# Reshaping a minibinder against a DUF569 domain-containing protein

The target is a DUF569 domain-containing protein from rosids, and the starting design is an 83-residue minibinder.

Target sequence: MDFFQKAKAVRLRSHHDKYLIADEDEESVTQERNGSAGAAKWTVEPVPGSSNLIRLKSAYGKYLTASSKPFLLGATGRKVLQTNPSRLDSSLAWEPIRDGALVKLKTRYGHFLRGNGGLPPWRNSVTHDIPHRSATQDWILWHVDVVDILTDQHQQPQPQPPSPLHHSDSLDFEPGSPSRSNRFFRQEVSS

Starting design: DIVRDKMKLGKYNVILFAAKMPNGNILAEAIDEDYESIAVIFDPKTLKIKPLVSDYEGILSNEEIKELAEELAKRALEKIESQ

Backbone model:
Amino acid sequence: MDFFQKAKAVRLRSHHDKYLIADEDEESVTQERNGSAGAAKWTVEPVPGSSNLIRLKSAYGKYLTASSKPFLLGATGRKVLQTNPSRLDSSLAWEPIRDGALVKLKTRYGHFLRGNGGLPPWRNSVTHDIPHRSATQDWILWHVDVVDILTDQHQQPQPQPPSPLHHSDSLDFEPGSPSRSNRFFRQEVSS
Amino acid sequence: DIVRDKMKLGKYNVILFAAKMPNGNILAEAIDEDYESIAVIFDPKTLKIKPLVSDYEGILSNEEIKELAEELAKRALEKIESQ
């Protein structure tokens, strides 16, 4: 849960450097390279009565859902959808499990959110699937980009003044320092 | 429209799934007892496999994977045609 403790919203970026996207059909979920769209933003809601489960709500107000429907013929996982059921059940609940700097998102089925690659029709699809020890283990690993949905993130608002706690990259970028972090514009972190 | 069958594919016990695609190709998938899978899309007229995805990379050689994929396509076509 560490990545989600202070997050009001996140973007999730797959092994393929693509973002989890709520499709405009308001039902399907896919991967796309453009993470700046509102469709890449997922609002984090804790599951009541649980210390380790979250729900992820799309820009369309629907929840990331581990459905029981097979993806394609069923040998390569089950569909992940966005849904708005009248009763919020465990198919909307995801358990974040840290794996180094990345996260796995576990379903009630013991499956994991998986961003598929390869060729069509697998490319860009999003499923939940049992963990594999084979060539595609990394497809269940996600980068979490915390998108602070603070109202003070308005267009051309007031940039926050630098905090005295800039021990990270901003101090390394004080004038003229070509350190290991000299290219650290947040480029790696913002994705 | 999805056909299913339990079979041996090479040395693996699998569940086969197969269906015709709208463009006339066949999608075939197999998953073994250890949840490793192989999937192909192929032209049923020529059995030419176009895309292939496999969990057997690193377990089987590329030639062995190709042979498994060709057997999957043949078995899938037989099952589809028996419907």
């Amino acid at each position: 849960m560490d990545f989600f403790q202070k997050a009001k919203a996140v973007r999730l970026r797959s092994h393929h450097d693509k973002y989890l996207i709520a499709d405009e059909d308001e039902e399907s979920v896919t991967q796309e390279r453009n993470g700046s769209a509102g469709a890449a933003k997922w609002t984090v809601e804790p599951v009541p009565g649980s210390s380790n489960l979250i729900r992820l709500k799309s820009a369309y107000g629907k929840y990331l859902t581990a459905s029981s429907k097979p993806f394609l013929l069923g040998a390569t996982g089950r569909k992940v959808l966005q849904t708005n059921p009248s009763r919020l059940d465990s198919s909307l609940a995801w358990e974040p499990i840290r794996d180094g700097a990345l996260v796995k998102l576990k379903t009630r089925y013991g499956h994991f959110l998986r961003g598929n690659g390869g060729l069509p029709p697998w490319r860009n699809s999003v499923t939940h699937d049992i963990p594999h020890r084979s060539a595609t283990q990394d497809w269940i690993l996600w980068h979490v980009d915390v998108v602070d949905i603070l109202t003070d993130q308005h267009q051309q608002p007031q940039p926050q003044p630098p905090s005295p706690l800039h021990h990270s990259d901003s101090l390394d970028f004080e004038p003229g320092s070509p350190s290991r972090s000299n290219r650290f514009f947040r480029q790696e972190v913002s994705s | 429209d999805i056909v299913r069958d339990k079979m041996k594919l090479g040395k693996y016990n699998v569940i086969l799934f197969a269906a015709k695609m709208p463009n006339g190709n066949i999608l075939a998938e197999a998953i073994d007892e250890d949840y490793e899978s192989i999937a192909v899309i192929f032209d049923p007229k020529t059995l030419k496999i176009k895309p292939l995805v496999s969990d057997y990379e690193g377990i089987l050689s590329n030639e062995e994977i190709k042979e498994l994929a060709e057997e999957l396509a043949k078995r899938a076509l037989e099952k589809i045609e028996s419907q």

The structures here are computed models, and whether a change strengthens, weakens or preserves binding is likewise a computed judgment, not a laboratory measurement.

## Round 1: phenylalanine in place of Ala30

Ala30 sits on the binder's third strand. With phenylalanine in its place, the variant's predicted engagement with the target likely fades, and the parent is kept. Ala30 makes only a glancing contact with the target's Ala75. For Phe30 the model finds no dependable placement of the binder, so there are no new contacts to read. A plausible inference is that a large aromatic ring is too bulky for a position where a methyl group only just meets the target.

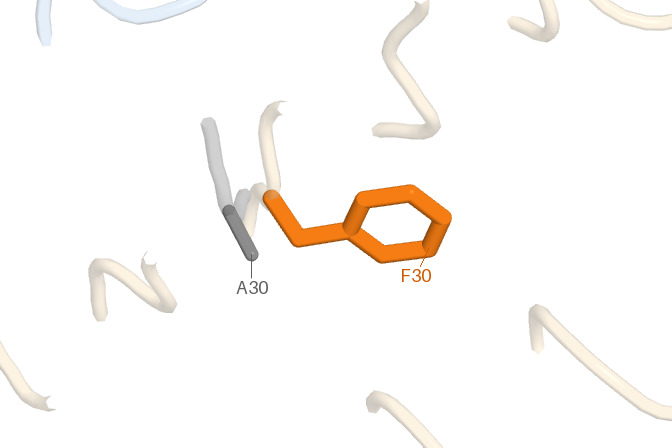
Close-up of phenylalanine in place of Ala30, with the old side chain in gray and the new one in orange; no target residue, which would be blue, is close enough to be drawn. Here and below, any dashes link polar atoms that lie close in one sampled model; some don't hold up in repeat predictions, and the text doesn't count them.

## Round 2: threonine in place of Glu29

Glu29 is also on the third strand. Carrying threonine here, the complex is predicted to be less stable than the parent's, so Glu29 stays. In the parent, the glutamate side chain lies against the target's Leu73 and Ala75 and hydrogen-bonds to the backbone of Ala75. With Thr29 the model no longer settles on a reliable arrangement. Threonine is shorter and carries no charge, so it probably cannot replace what the longer acidic side chain provides.

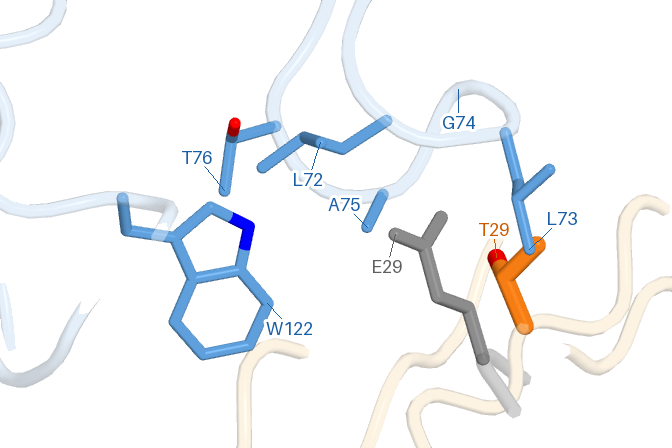
Close-up of threonine in place of Glu29, with the target's Leu72, Leu73, Gly74, Ala75, Thr76 and Trp122.

## Round 3: leucine in place of Ile2

Ile2 lies in a loop near the start of the binder chain. The predicted effect of leucine on affinity is detrimental, and the parent remains unchanged. Ile2 rests against the target's Leu73, a contact between two greasy side chains. Leucine is just as greasy and has the same number of atoms, differing only in where it branches, yet the model loses its grip on how the binder docks. The contacts do not explain why so modest a substitution should cost so much.

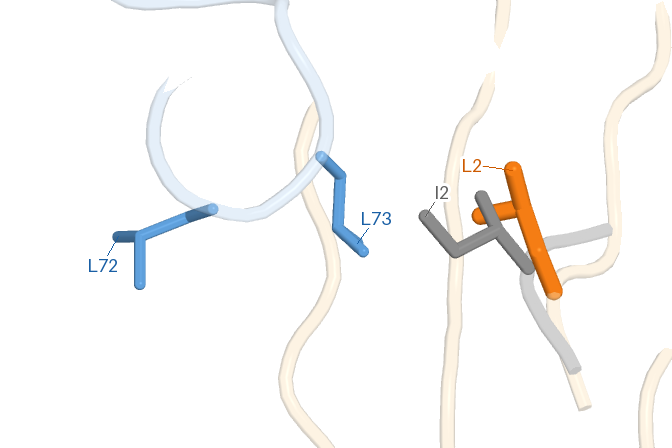
Close-up of leucine in place of Ile2, with the target's Leu72 and Leu73.

## Round 4: glutamate in place of Asp55

Asp55 is in the loop that follows the binder's fifth strand. With glutamate here, predicted engagement with the target likely fades, and Asp55 is retained. In this parent the aspartate only grazes the target's Ser134, Ala135 and Thr136. Glutamate keeps the negative charge and is one carbon longer, but the variant yields no trustworthy docked structure. The extra length may be what this loop tolerates poorly, though such light contacts offer little support for any explanation.

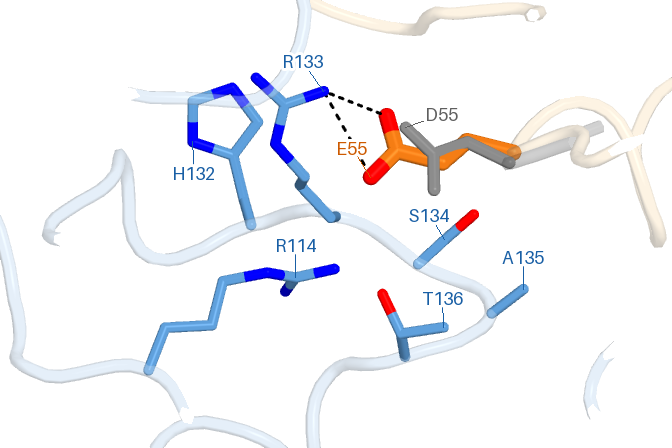
Close-up of glutamate in place of Asp55, with the target's Arg114, His132, Arg133, Ser134, Ala135 and Thr136.

## Round 5: glutamine in place of Glu29

This round returns to Glu29 on the third strand. Carrying glutamine, the complex is again predicted to be less stable than the parent's, and the glutamate is kept. The contacts at stake are the same: the target's Leu73 and Ala75 alongside the side chain, and a hydrogen bond to the backbone of Ala75. Glutamine nearly matches glutamate in size and can still form hydrogen bonds, but it is neutral, and the model cannot place the variant with confidence. The negative charge therefore seems to matter here, an inference that fits the threonine result too.

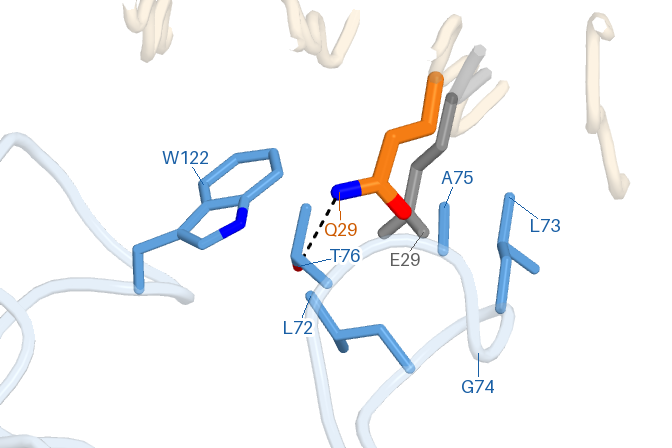
Close-up of glutamine in place of Glu29, with the target's Leu72, Leu73, Gly74, Ala75, Thr76 and Trp122.

## Round 6: proline in place of Leu27

Leu27 is another residue of the third strand. The predicted effect of proline on affinity is detrimental, and the parent carries on with leucine. Leu27 nestles against the target's Leu72, Leu73 and Trp122, a strongly greasy group. With Pro27 no stable binding arrangement emerges from the model. Proline has a rigid ring and no backbone N–H to offer, so it generally suits the middle of a strand badly; disruption of the strand is the likely reason.

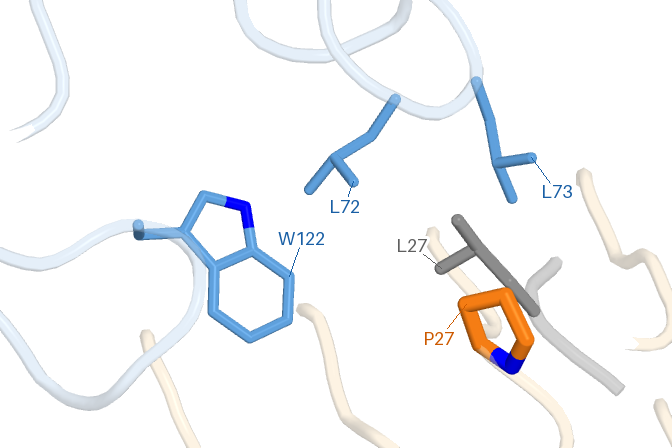
Close-up of proline in place of Leu27, with the target's Leu72, Leu73 and Trp122.

## Round 7: leucine in place of Ala39

Ala39 sits on the fourth strand. With leucine in its place, the variant's predicted engagement with the target likely fades, so alanine is retained. Ala39 touches the target's Trp122 with its small methyl group. Leucine is also nonpolar, so the character of the contact is not obviously wrong, but the model fails to commit to a docked position. The added bulk is the likeliest culprit, because size is the main difference between the two side chains.

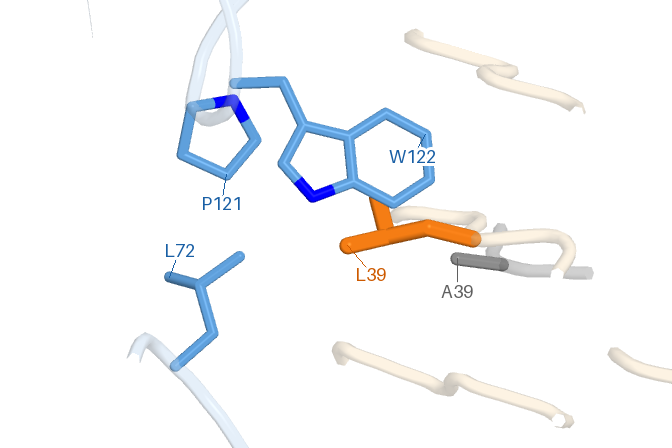
Close-up of leucine in place of Ala39, with the target's Leu72, Pro121 and Trp122.

## Round 8: serine in place of Pro51

Pro51 is on the fifth strand. Carrying serine here, the complex is predicted to be far more stable than the parent's, and this variant becomes the new parent. Pro51 lies against the target's Leu119 and Trp122. Ser51 gives up those contacts, and its side chain hydrogen-bonds to the backbone of the target's Pro120 instead. Elsewhere, the binder's Ser37 comes to rest against the target's Ala75. The gain probably stems from the new hydrogen bond, which a proline side chain cannot make.

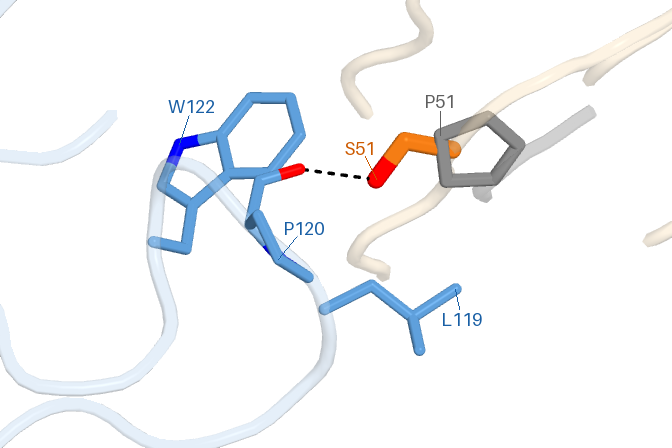
Close-up of serine in place of Pro51, with the target's Leu119, Pro120 and Trp122.

## Round 9: glycine in place of Tyr35

Tyr35 is on the fourth strand. The predicted effect of glycine on affinity is detrimental, and the parent, now with Ser51, keeps its tyrosine. Tyr35 does two things: its ring leans on the target's Ile130, and its backbone hydrogen-bonds to the target's Arg133. Gly35 preserves the backbone bond but has no side chain to reach Ile130. Losing that contact is the probable reason for the setback, and it suggests that the backbone bond alone is not enough.

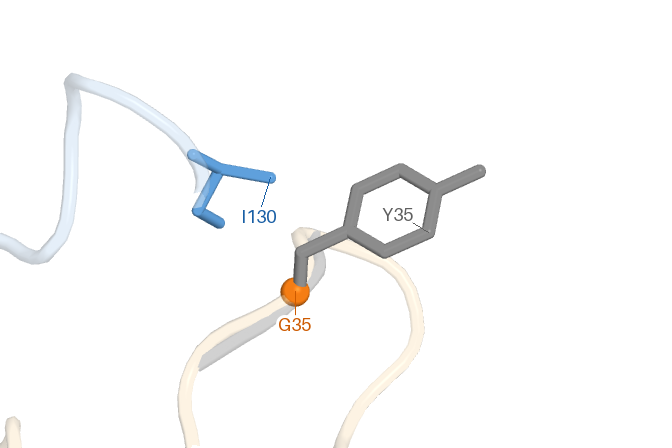
Close-up of glycine in place of Tyr35, with the target's Ile130.

## Round 10: alanine in place of Ser51

Ser51, on the fifth strand, is the residue introduced two rounds earlier. With alanine here, predicted engagement with the target likely fades, and by a large margin, so Ser51 stays. The serine's hydrogen bond to the backbone of the target's Pro120 disappears, and Ala51 lies against the target's Leu119 instead. Alanine is close to serine in size but lacks the hydroxyl group. This supports the inference that the hydrogen bond, not merely a small side chain, accounts for serine's advantage.

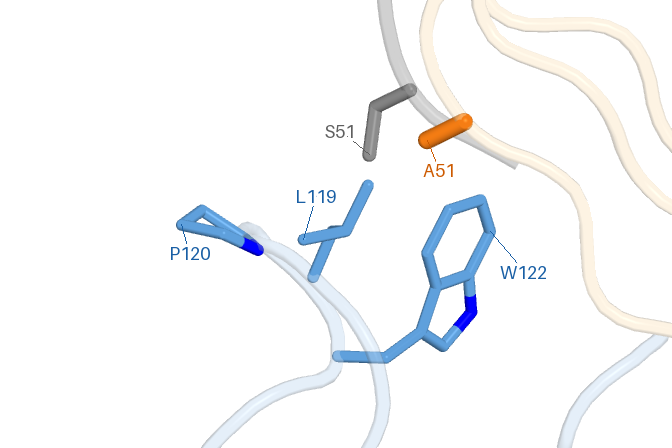
Close-up of alanine in place of Ser51, with the target's Leu119, Pro120 and Trp122.

## Round 11: aspartate in place of Glu36

Glu36 is on the fourth strand. Carrying aspartate, the complex is predicted to be about as stable as the parent's, and the parent keeps Glu36. Both side chains hydrogen-bond to the target's Ser134 and to its backbone; Asp36 also lies against that serine. Around it, the binder's Val53 reaches the target's Trp139, and Asp55 forms a salt bridge with Arg114 and a backbone-to-backbone hydrogen bond with Ala135, while Ser37 loses its contact with Ala75. The shared acidic group probably explains the even result, although the contacts do not show why the gains elsewhere add nothing.

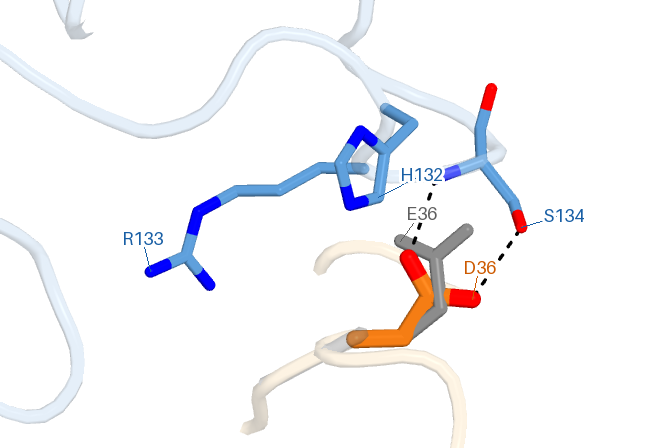
Close-up of aspartate in place of Glu36, with the old binder laid onto the new pose and the target's His132, Arg133 and Ser134.

## Round 12: tryptophan in place of Val53

Val53 is on the fifth strand. The predicted effect of tryptophan on affinity is strongly beneficial, and the variant becomes the parent. Val53 touches only the target's Trp122. Trp53 keeps that contact and adds Thr76, Arg114, Asn116, Arg133 and Trp139. The likely reason is the broad aromatic surface, which can cover much more of this mixed patch of aromatic, polar and positively charged residues than valine can.

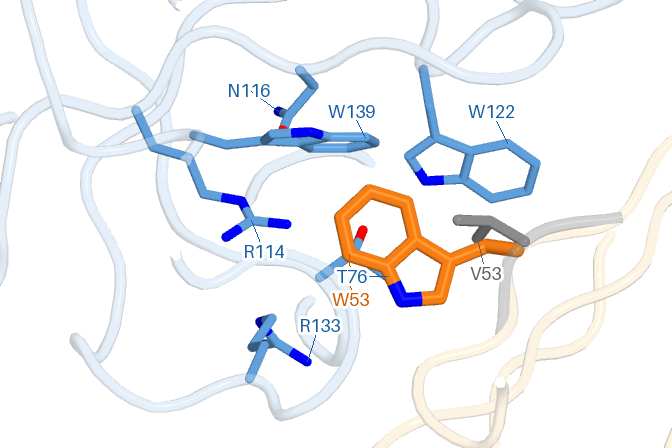
Close-up of tryptophan in place of Val53, with the old binder laid onto the new pose and the target's Thr76, Arg114, Asn116, Trp122, Arg133 and Trp139.

## Round 13: histidine in place of Asp55

In the parent carrying Trp53, the loop residue Asp55 forms a salt bridge with the target's Arg133 and lies against it. With histidine here, the variant's predicted engagement with the target likely fades, and Asp55 is kept. His55 rests against the target's His132, and its backbone hydrogen-bonds to Ser134. The whole pose shifts: the binder's Glu36 trades its bond to the backbone of Ser134 for one to His132, Glu57 gains a backbone-to-backbone bond with Ala135, and both Ser37 and Trp53 lose contacts with Arg133. Histidine lacks aspartate's negative charge, so the lost salt bridge is a likely cause.

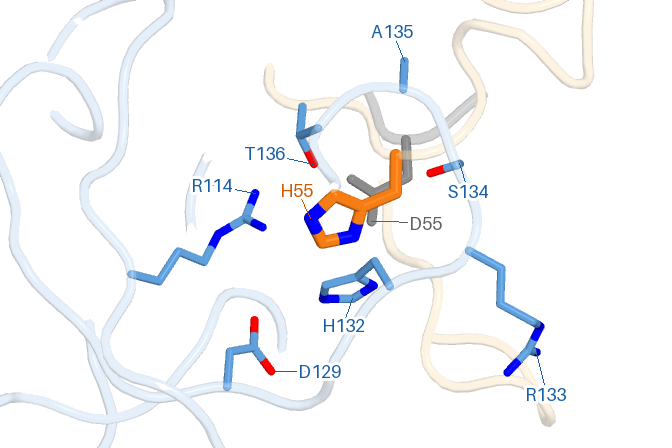
Close-up of histidine in place of Asp55, with the target's Arg114, Asp129, His132, Arg133, Ser134, Ala135 and Thr136.

## Round 14: glutamine in place of Ser54

Ser54 is on the fifth strand, between Trp53 and Asp55. Carrying glutamine, the complex is predicted to be about as stable as the parent's, and serine stays. Ser54 only brushes the target's Ala135, and Gln54 has no lasting contact with the target at all. With so little resting on this side chain, a longer polar one probably changes little.

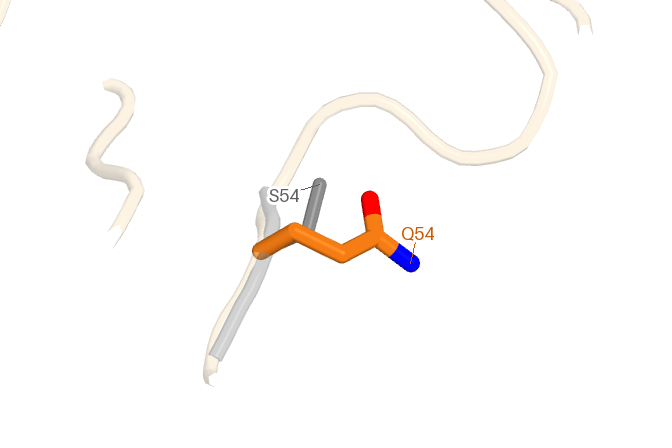
Close-up of glutamine in place of Ser54; no target residue is close enough to be drawn.

## Round 15: valine in place of Ala19

Ala19 is on the second strand. No effect on affinity is predicted for valine, and the parent keeps its alanine. Both side chains lie against the target's Leu73. They are nonpolar and differ modestly in size, so the contact probably survives the exchange without becoming noticeably more valuable.

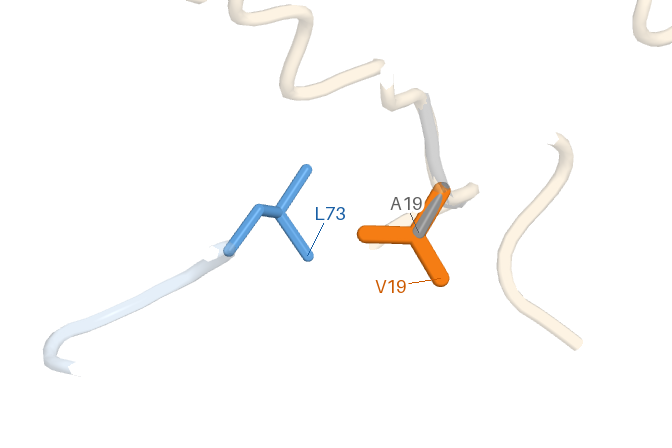
Close-up of valine in place of Ala19, with the old binder laid onto the new pose and the target's Leu73.

## Round 16: methionine in place of Trp53

The fifth-strand tryptophan is now the residue replaced. With methionine here, predicted engagement with the target likely fades, and Trp53 remains. Met53 still touches the target's Thr76 and Trp122 but loses Arg114, Asn116, Arg133 and Trp139. Methionine is nonpolar and fairly long, yet it has no aromatic ring. Its narrower surface probably covers too little of the patch, in keeping with the earlier gain over valine.

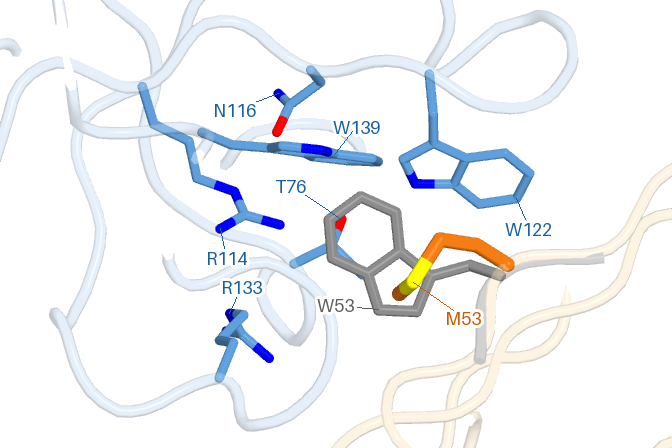
Close-up of methionine in place of Trp53, with the target's Thr76, Arg114, Asn116, Trp122, Arg133 and Trp139.

## Round 17: tyrosine in place of Pro22

Pro22 is in a loop between the second and third strands. Carrying tyrosine, the complex is predicted to be about as stable as the parent's, and proline is kept. Neither residue holds a lasting contact with the target. Even a large aromatic side chain probably adds little where it finds no steady partner.

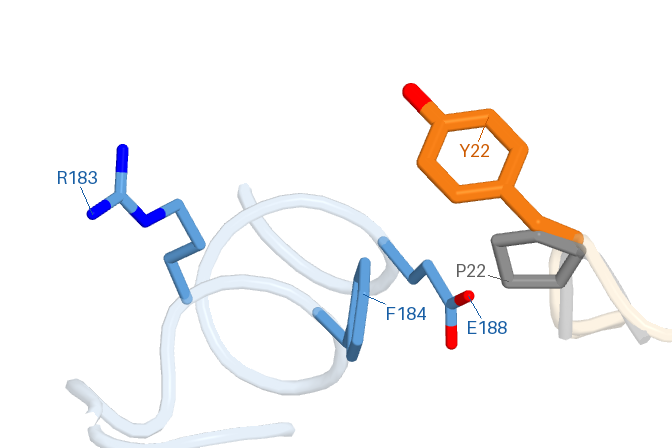
Close-up of tyrosine in place of Pro22, with the target's Arg183, Phe184 and Glu188.

## Round 18: alanine in place of Asp55

Asp55 is replaced once more, in the parent where it pairs with the target's Arg133. The predicted effect of alanine on affinity is detrimental, and the parent stands. Ala55 loses the salt bridge and merely skims the target's Ser134 and Ala135, while the binder's Trp53 loses its contact with Arg114. Alanine has no charge with which to attract an arginine, which likely explains the decline, as it may for histidine.

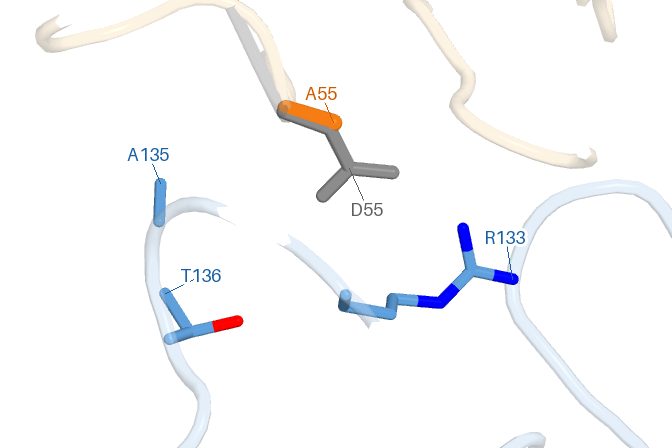
Close-up of alanine in place of Asp55, with the target's Arg133, Ala135 and Thr136.

## The best design

The best design carries serine at position 51 and tryptophan at position 53, and is predicted to bind far better than the starting design.

Final design: DIVRDKMKLGKYNVILFAAKMPNGNILAEAIDEDYESIAVIFDPKTLKIKSLWSDYEGILSNEEIKELAEELAKRALEKIESQ

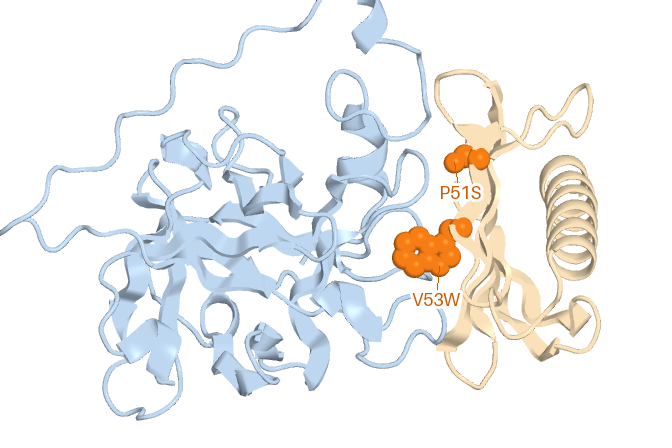
The whole final complex, with the target in pale blue, the binder in pale orange, and the side chains that differ from the start, Ser51 and Trp53, as orange spheres.

## What this target wants from a binder

The predictions favor a fifth strand that combines a precise polar contact with a broad aromatic one. Position 51 needs a small side chain that can hydrogen-bond to the backbone of the target's Pro120; proline and alanine both fare far worse than serine. Position 53 needs a wide aromatic surface spanning the target's Thr76, Arg114, Asn116, Trp122, Arg133 and Trp139. Valine and methionine cover less of it, though no other aromatic residue was tried.

Acidic side chains suit the neighboring positions. Aspartate is favored at 55, where it pairs with the target's Arg133 in the final model; glutamate, tested before that pairing appeared, also fares worse. Glutamate is favored at 29, beside the target's Leu73 and Ala75, over both neutral replacements. At 36, glutamate and aspartate serve about equally well against Ser134.

The greasy contacts call for restraint. Leu27 meets the target's Leu72, Leu73 and Trp122, and proline there is best avoided. Tyr35 should keep a side chain that reaches Ile130. Alanine is favored over larger residues at 30 and 39, and isoleucine over leucine at 2, but those variants gave no reliable pose, so the reasons remain uncertain. Position 19 accepts alanine or valine, while the changes tried at 22 and 54 matter little. Overall, the predictions favor spending effort where a side chain can gain a definite partner on the target, and avoiding added bulk in tight places or the loss of a well-placed charge.